# Changes to a minibinder against the sulfur carrier protein ThiS

The starting design is an 86-residue minibinder that lays its first and fourth helices against ThiS, a sulfur carrier protein from Pseudomonadota.

Target sequence: MRISVTVNGTKREFEAPVNIGGALKVEGYEGMLVAVAVNGHFVPKAQHGVSRLKDGDEVEIVSPMQGG

Starting binder sequence: SREEAINKLVKILIDAVKAENKAKTDEEYREIVRKSLAKVEAVAKEYGIDLSPYAEKLTGKKPKTGRAQARVFISALIPVAEHLAQ

On binder helix 1, I6 and V10 rest against target F42, and N7 hydrogen-bonds to that residue's backbone. Binder L13, I14 and V17 gather around target V62, while binder K18 forms a salt bridge with target E60. On helix 4, R71, I74 and S75 meet the target's tail at P64 and M65. Binder I78 covers target L33 to A35, and binder A81, E82 and A85 face the target stretch from F42 to K45.

All structures and outcomes here are computed predictions, untested by experiment. Each variant is compared with its parent, the best design at that point.

## E82A

Binder E82 lies against target F42, P44 and K45 and hydrogen-bonds to the K45 backbone. With E82A in place, the binder is predicted to fall far short of the parent. The variant cannot be placed on the target with confidence. Alanine probably lacks both the reach and the hydrogen-bond acceptor that anchor this end of helix 4.

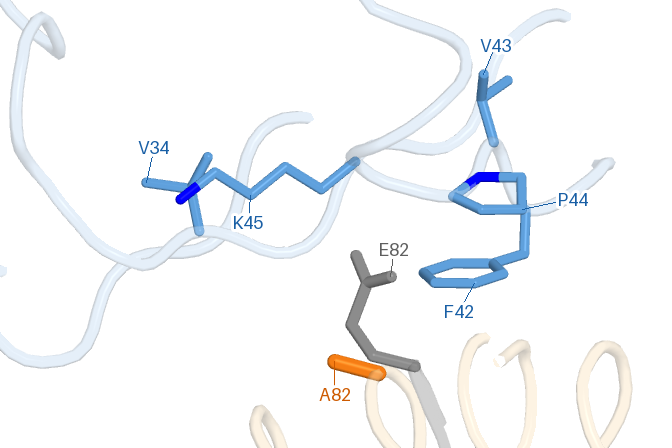
E82A near target F42, P44 and K45, with the old side chain gray, the new one orange and target residues blue. These views use one predicted model apiece and draw its polar contacts as dashes; the text follows the consensus of the predictions, so the two can differ.

## I78V

Binder I78 touches target L33, V34 and A35. One would expect the I78V variant to bind about as tightly as the parent, which stays in place. Valine meets target V34, V62 and P64, and binder R71 and S75 gain hydrogen bonds to the tail's backbone. These may offset the contacts lost by binder I74 with target P64 and by binder A85 with target F42.

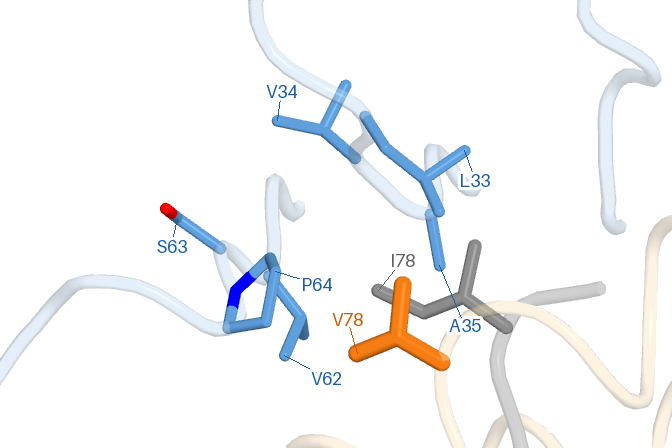
I78V among target L33 to A35 and V62 to P64.

## N7R

Binder N7 hydrogen-bonds to the backbone of target F42. With N7R, predicted affinity decreases, and the change is dropped. Arginine finds no lasting partner on the target, probably because it is too long to take over the short amide's bond.

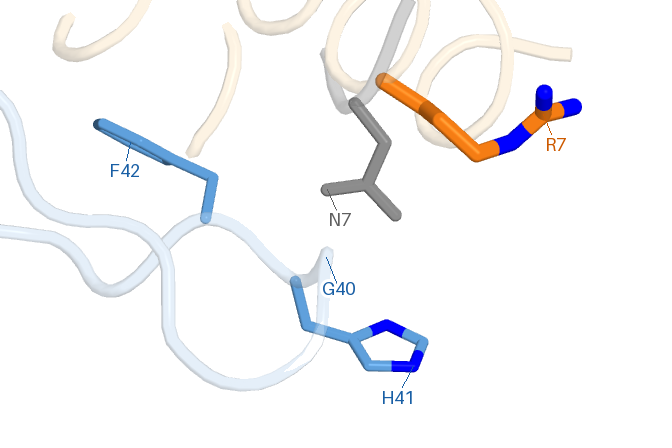
N7R beside target G40, H41 and F42.

## L13P

The binder is altered by L13P, at a leucine that leans on target V62. Its modelled grip is greatly loosened, so leucine stays. Proline makes no stable target contact, and binder I74 loses target P64. Lacking a backbone amide hydrogen, proline likely distorts helix 1 as well as removing hydrophobic surface.

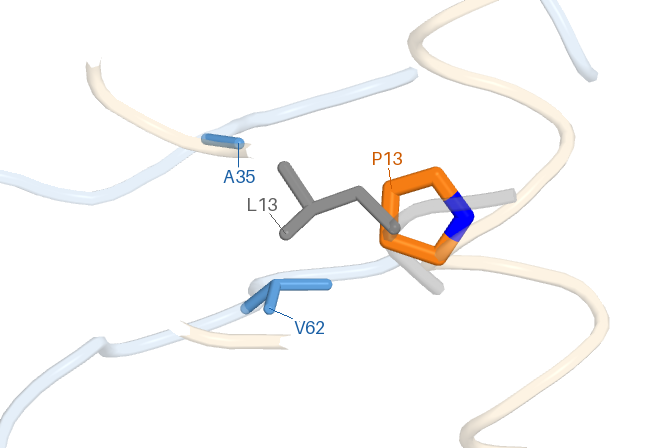
L13P near target A35 and V62.

## E82Y

E82Y puts an aromatic ring where binder E82 meets target F42, P44 and K45. Computed binding drops sharply, and the parent stands. Tyrosine keeps those neighbors, adds target L33 to A35, and bonds to the backbone of V34 instead of K45. Binder R71 and I78 gain tail contacts while I74 loses its own. The wider footprint apparently cannot replace a carboxylate at the target K45 backbone.

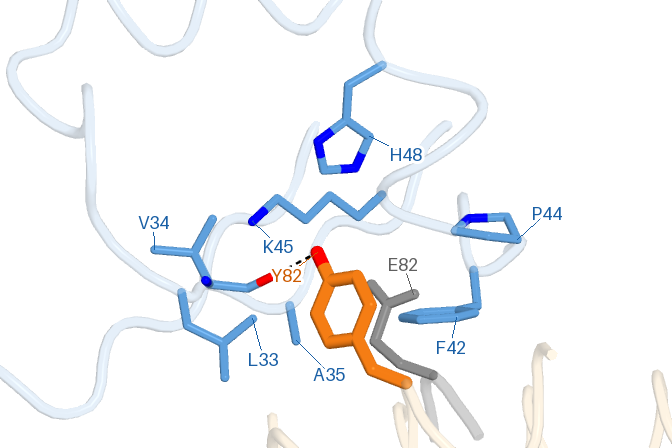
E82Y with target L33 to A35, F42, P44, K45 and H48.

## P63E

Binder P63 sits in a loop and has no sustained contact with the target. With P63E in place, the binder appears in the model to outbind the parent, and this variant becomes the new parent. Glutamate does not engage the target either, so the contacts do not explain the gain.

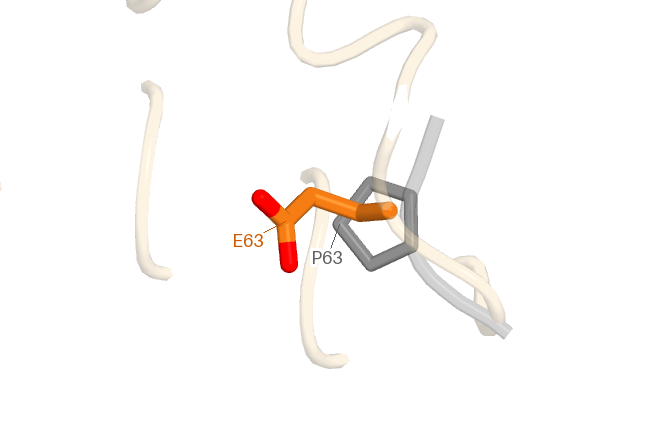
P63E in a binder loop, with no target residue close enough to draw.

## I14M

Binder I14 rests on target E60 and V62. One would expect the I14M variant to bind much more weakly than the parent, and it is set aside. Methionine touches the same residues, but binder N7 loses its bond to target F42 and binder K18 its salt bridge to target E60. The longer, unbranched side chain may seat helix 1 differently.

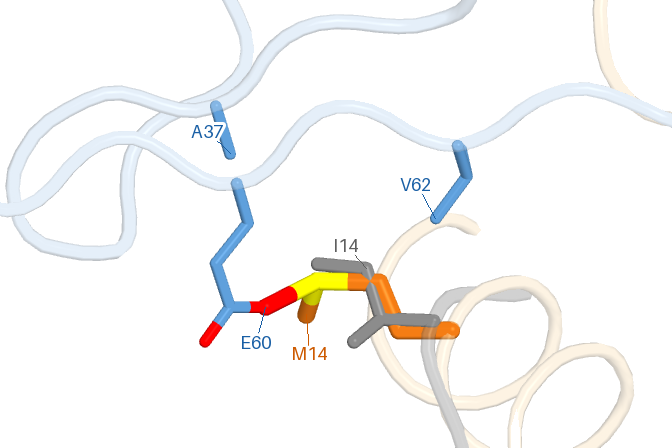
I14M facing target A37, E60 and V62.

## E82D

Binder E82 both bonds to the target K45 backbone and lies along F42, P44 and K45. On shortening it by E82D, affinity is predicted to decrease, so glutamate remains. Aspartate preserves the hydrogen bond but gives up the packing, and the salt bridge from binder K18 to target E60 disappears. Glutamate's extra methylene seems to let it bond and pack at once.

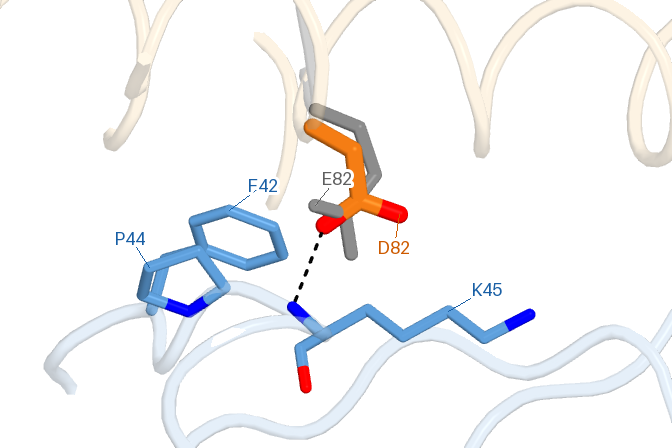
E82D next to target F42, P44 and K45.

## I78V on the P63E background

The binder, now carrying P63E, is altered by I78V, trimming the side chain that covers target L33, V34 and A35. Its predicted hold is much weakened, and the change is not kept. Valine touches the same residues, but binder I14 loses target V62 and binder I74 loses target P64. The tail hydrogen bonds gained by the earlier I78V variant do not appear, which may be why the same change is neutral there and costly here.

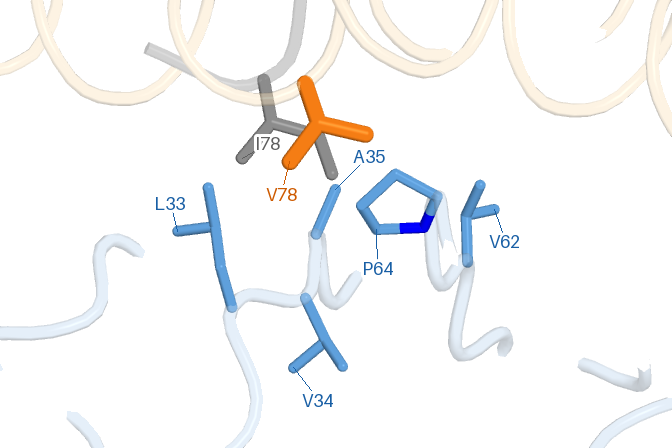
I78V with target L33, V34, A35, V62 and P64.

## R71I

In this parent, binder R71 only grazes target P64. R71I is tried, and modelled binding holds about steady, leaving the parent unchanged. Isoleucine settles against target M65, and binder I78 picks up target P64. The added nonpolar contact seems to bring little net benefit.

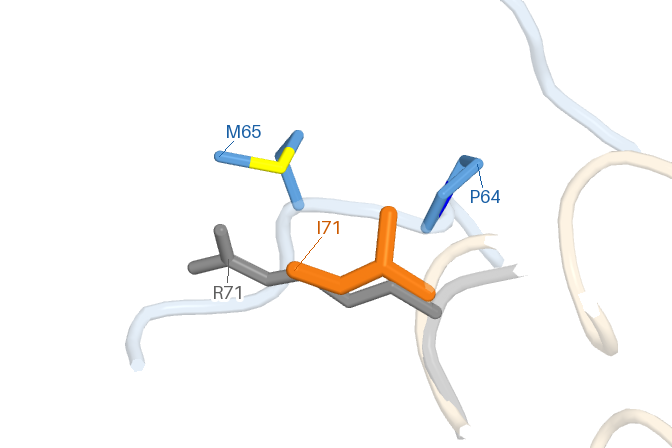
R71I beside target P64 and M65.

## E20K

Binder E20, on helix 1, has no consistent target partner. With E20K in place, the binder is predicted to outperform the parent, and the change is carried forward. Lysine hydrogen-bonds to the backbone of target P64, Q66 and G68. Binder N21 adds a bond to the target G67 backbone, and binder I78 reaches target P64. Lysine's ammonium group can donate to carbonyl oxygens, as a carboxylate cannot, and probably helps pin down the tail.

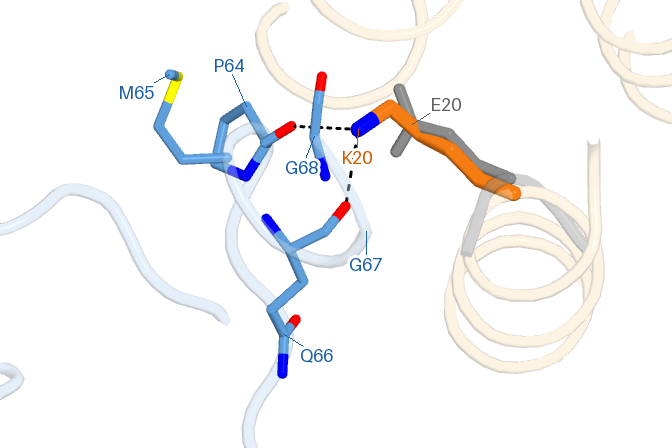
E20K alongside the target tail, P64 to G68.

## A81L

Binder A81 offers only a methyl group to target F42. One would expect the A81L variant to bind more tightly than the parent, so it takes over, with P63E and E20K retained. Leucine also contacts target F42, and binder N7 gains a hydrogen bond to target H41. The larger hydrophobic side chain likely covers the aromatic ring more fully.

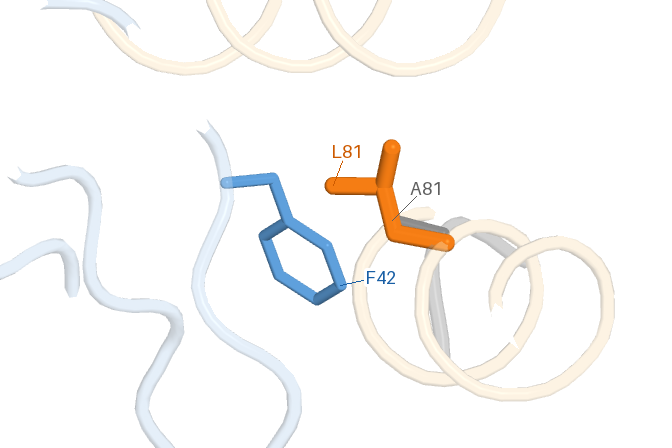
A81L against target F42.

## I14K

Binder I14 spans target E60 and V62. With the change to lysine, I14K, affinity is expected to decrease, and isoleucine is retained. Lysine touches target E60 and forms a salt bridge with it, but leaves V62. Binder K18 loses its own bridge, and binder N7 its bonds to target H41 and F42. The new charge pair seems merely to displace an existing one at the cost of hydrophobic contact.

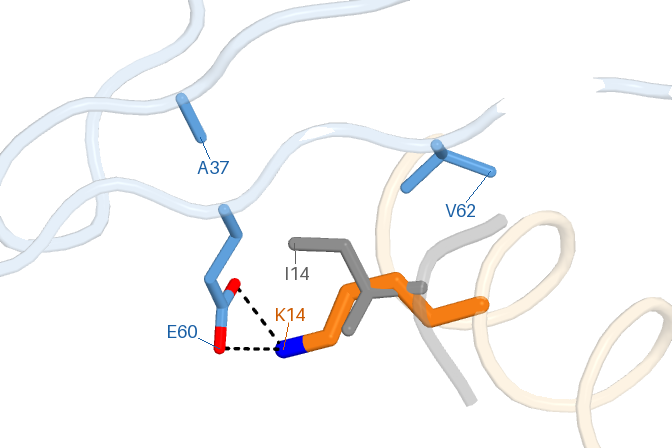
I14K near target A37, E60 and V62.

## I78L

The binder is altered by I78L, where isoleucine now contacts target L33, V34, A35 and P64. Its computed grip is loosened, and the parent is kept. Leucine holds all of these except A35. Since the two side chains are the same size, the position of the branch probably matters for the fit.

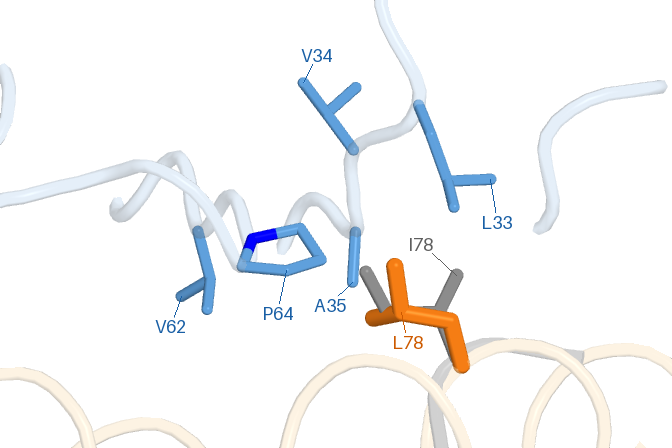
I78L among target L33, V34, A35, V62 and P64.

## K20H

K20H replaces the binder lysine that bonds to the backbone of target P64, Q66 and G68. Binding drops in the model, so lysine stays. Histidine has no persistent target contact, and binder V17, N21 and R71 lose target Q66, G67 and M65, respectively. Shorter and mostly uncharged, histidine is probably unable to hold the tail in place.

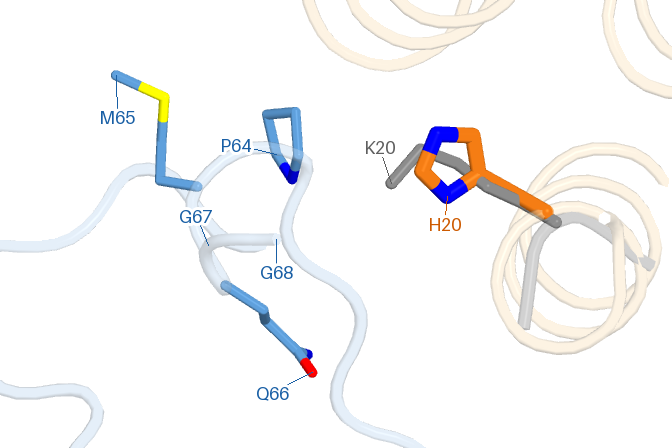
K20H beside target P64, M65, Q66, G67 and G68.

## L81E

Binder L81 lies against target F42. With L81E in place, the binder is predicted to underperform the parent by a wide margin, and the change is discarded. Glutamate still touches target F42, but binder N7 loses its bond to target H41 and binder I14 slips off target V62. Burying a charge against a nonpolar ring is the likely cost.

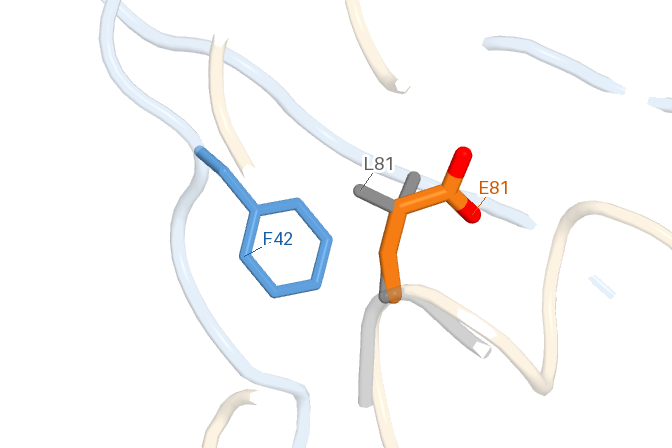
L81E next to target F42.

## The design with E20K, P63E and A81L

The best design overall carries E20K, P63E and A81L. It is predicted to bind far better than the starting design, and its interface is modelled with confidence.

Final binder sequence: SREEAINKLVKILIDAVKAKNKAKTDEEYREIVRKSLAKVEAVAKEYGIDLSPYAEKLTGKKEKTGRAQARVFISALIPVLEHLAQ

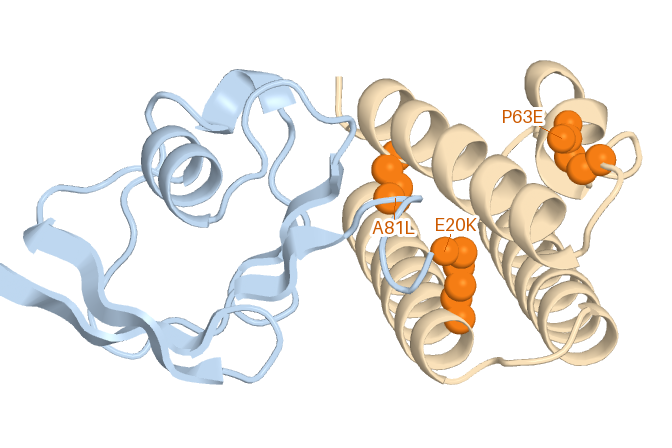
The final complex, with the target pale blue, the binder pale orange and the side chains changed by E20K, P63E and A81L as orange spheres.

## What ThiS wants from a binder

The predictions favor hydrophobic cover on target F42, supplied by binder I6, V10, A85 and position 81, where leucine does better than alanine and much better than glutamate. Beside this patch, they favor polar side chains that fit the target's backbone: asparagine at binder position 7 for target F42, and glutamate at position 82 for target K45. Alanine, tyrosine and even aspartate all fall short at 82.

Along the target's strands, the models prefer isoleucine at binder positions 14 and 78, with L13 on target V62 and binder K18 paired with target E60. Even conservative swaps are risky here, and valine at 78 is tolerated in only one of two backgrounds. At the target's tail, they favor a long, positively charged donor, lysine, at binder position 20, while position 71 accepts arginine or isoleucine. Glutamate at binder loop position 63 helps for no evident reason.

The predictions argue against proline within helix 1, a charge pressed onto target F42 from position 81, and new contacts that come at the expense of established backbone hydrogen bonds.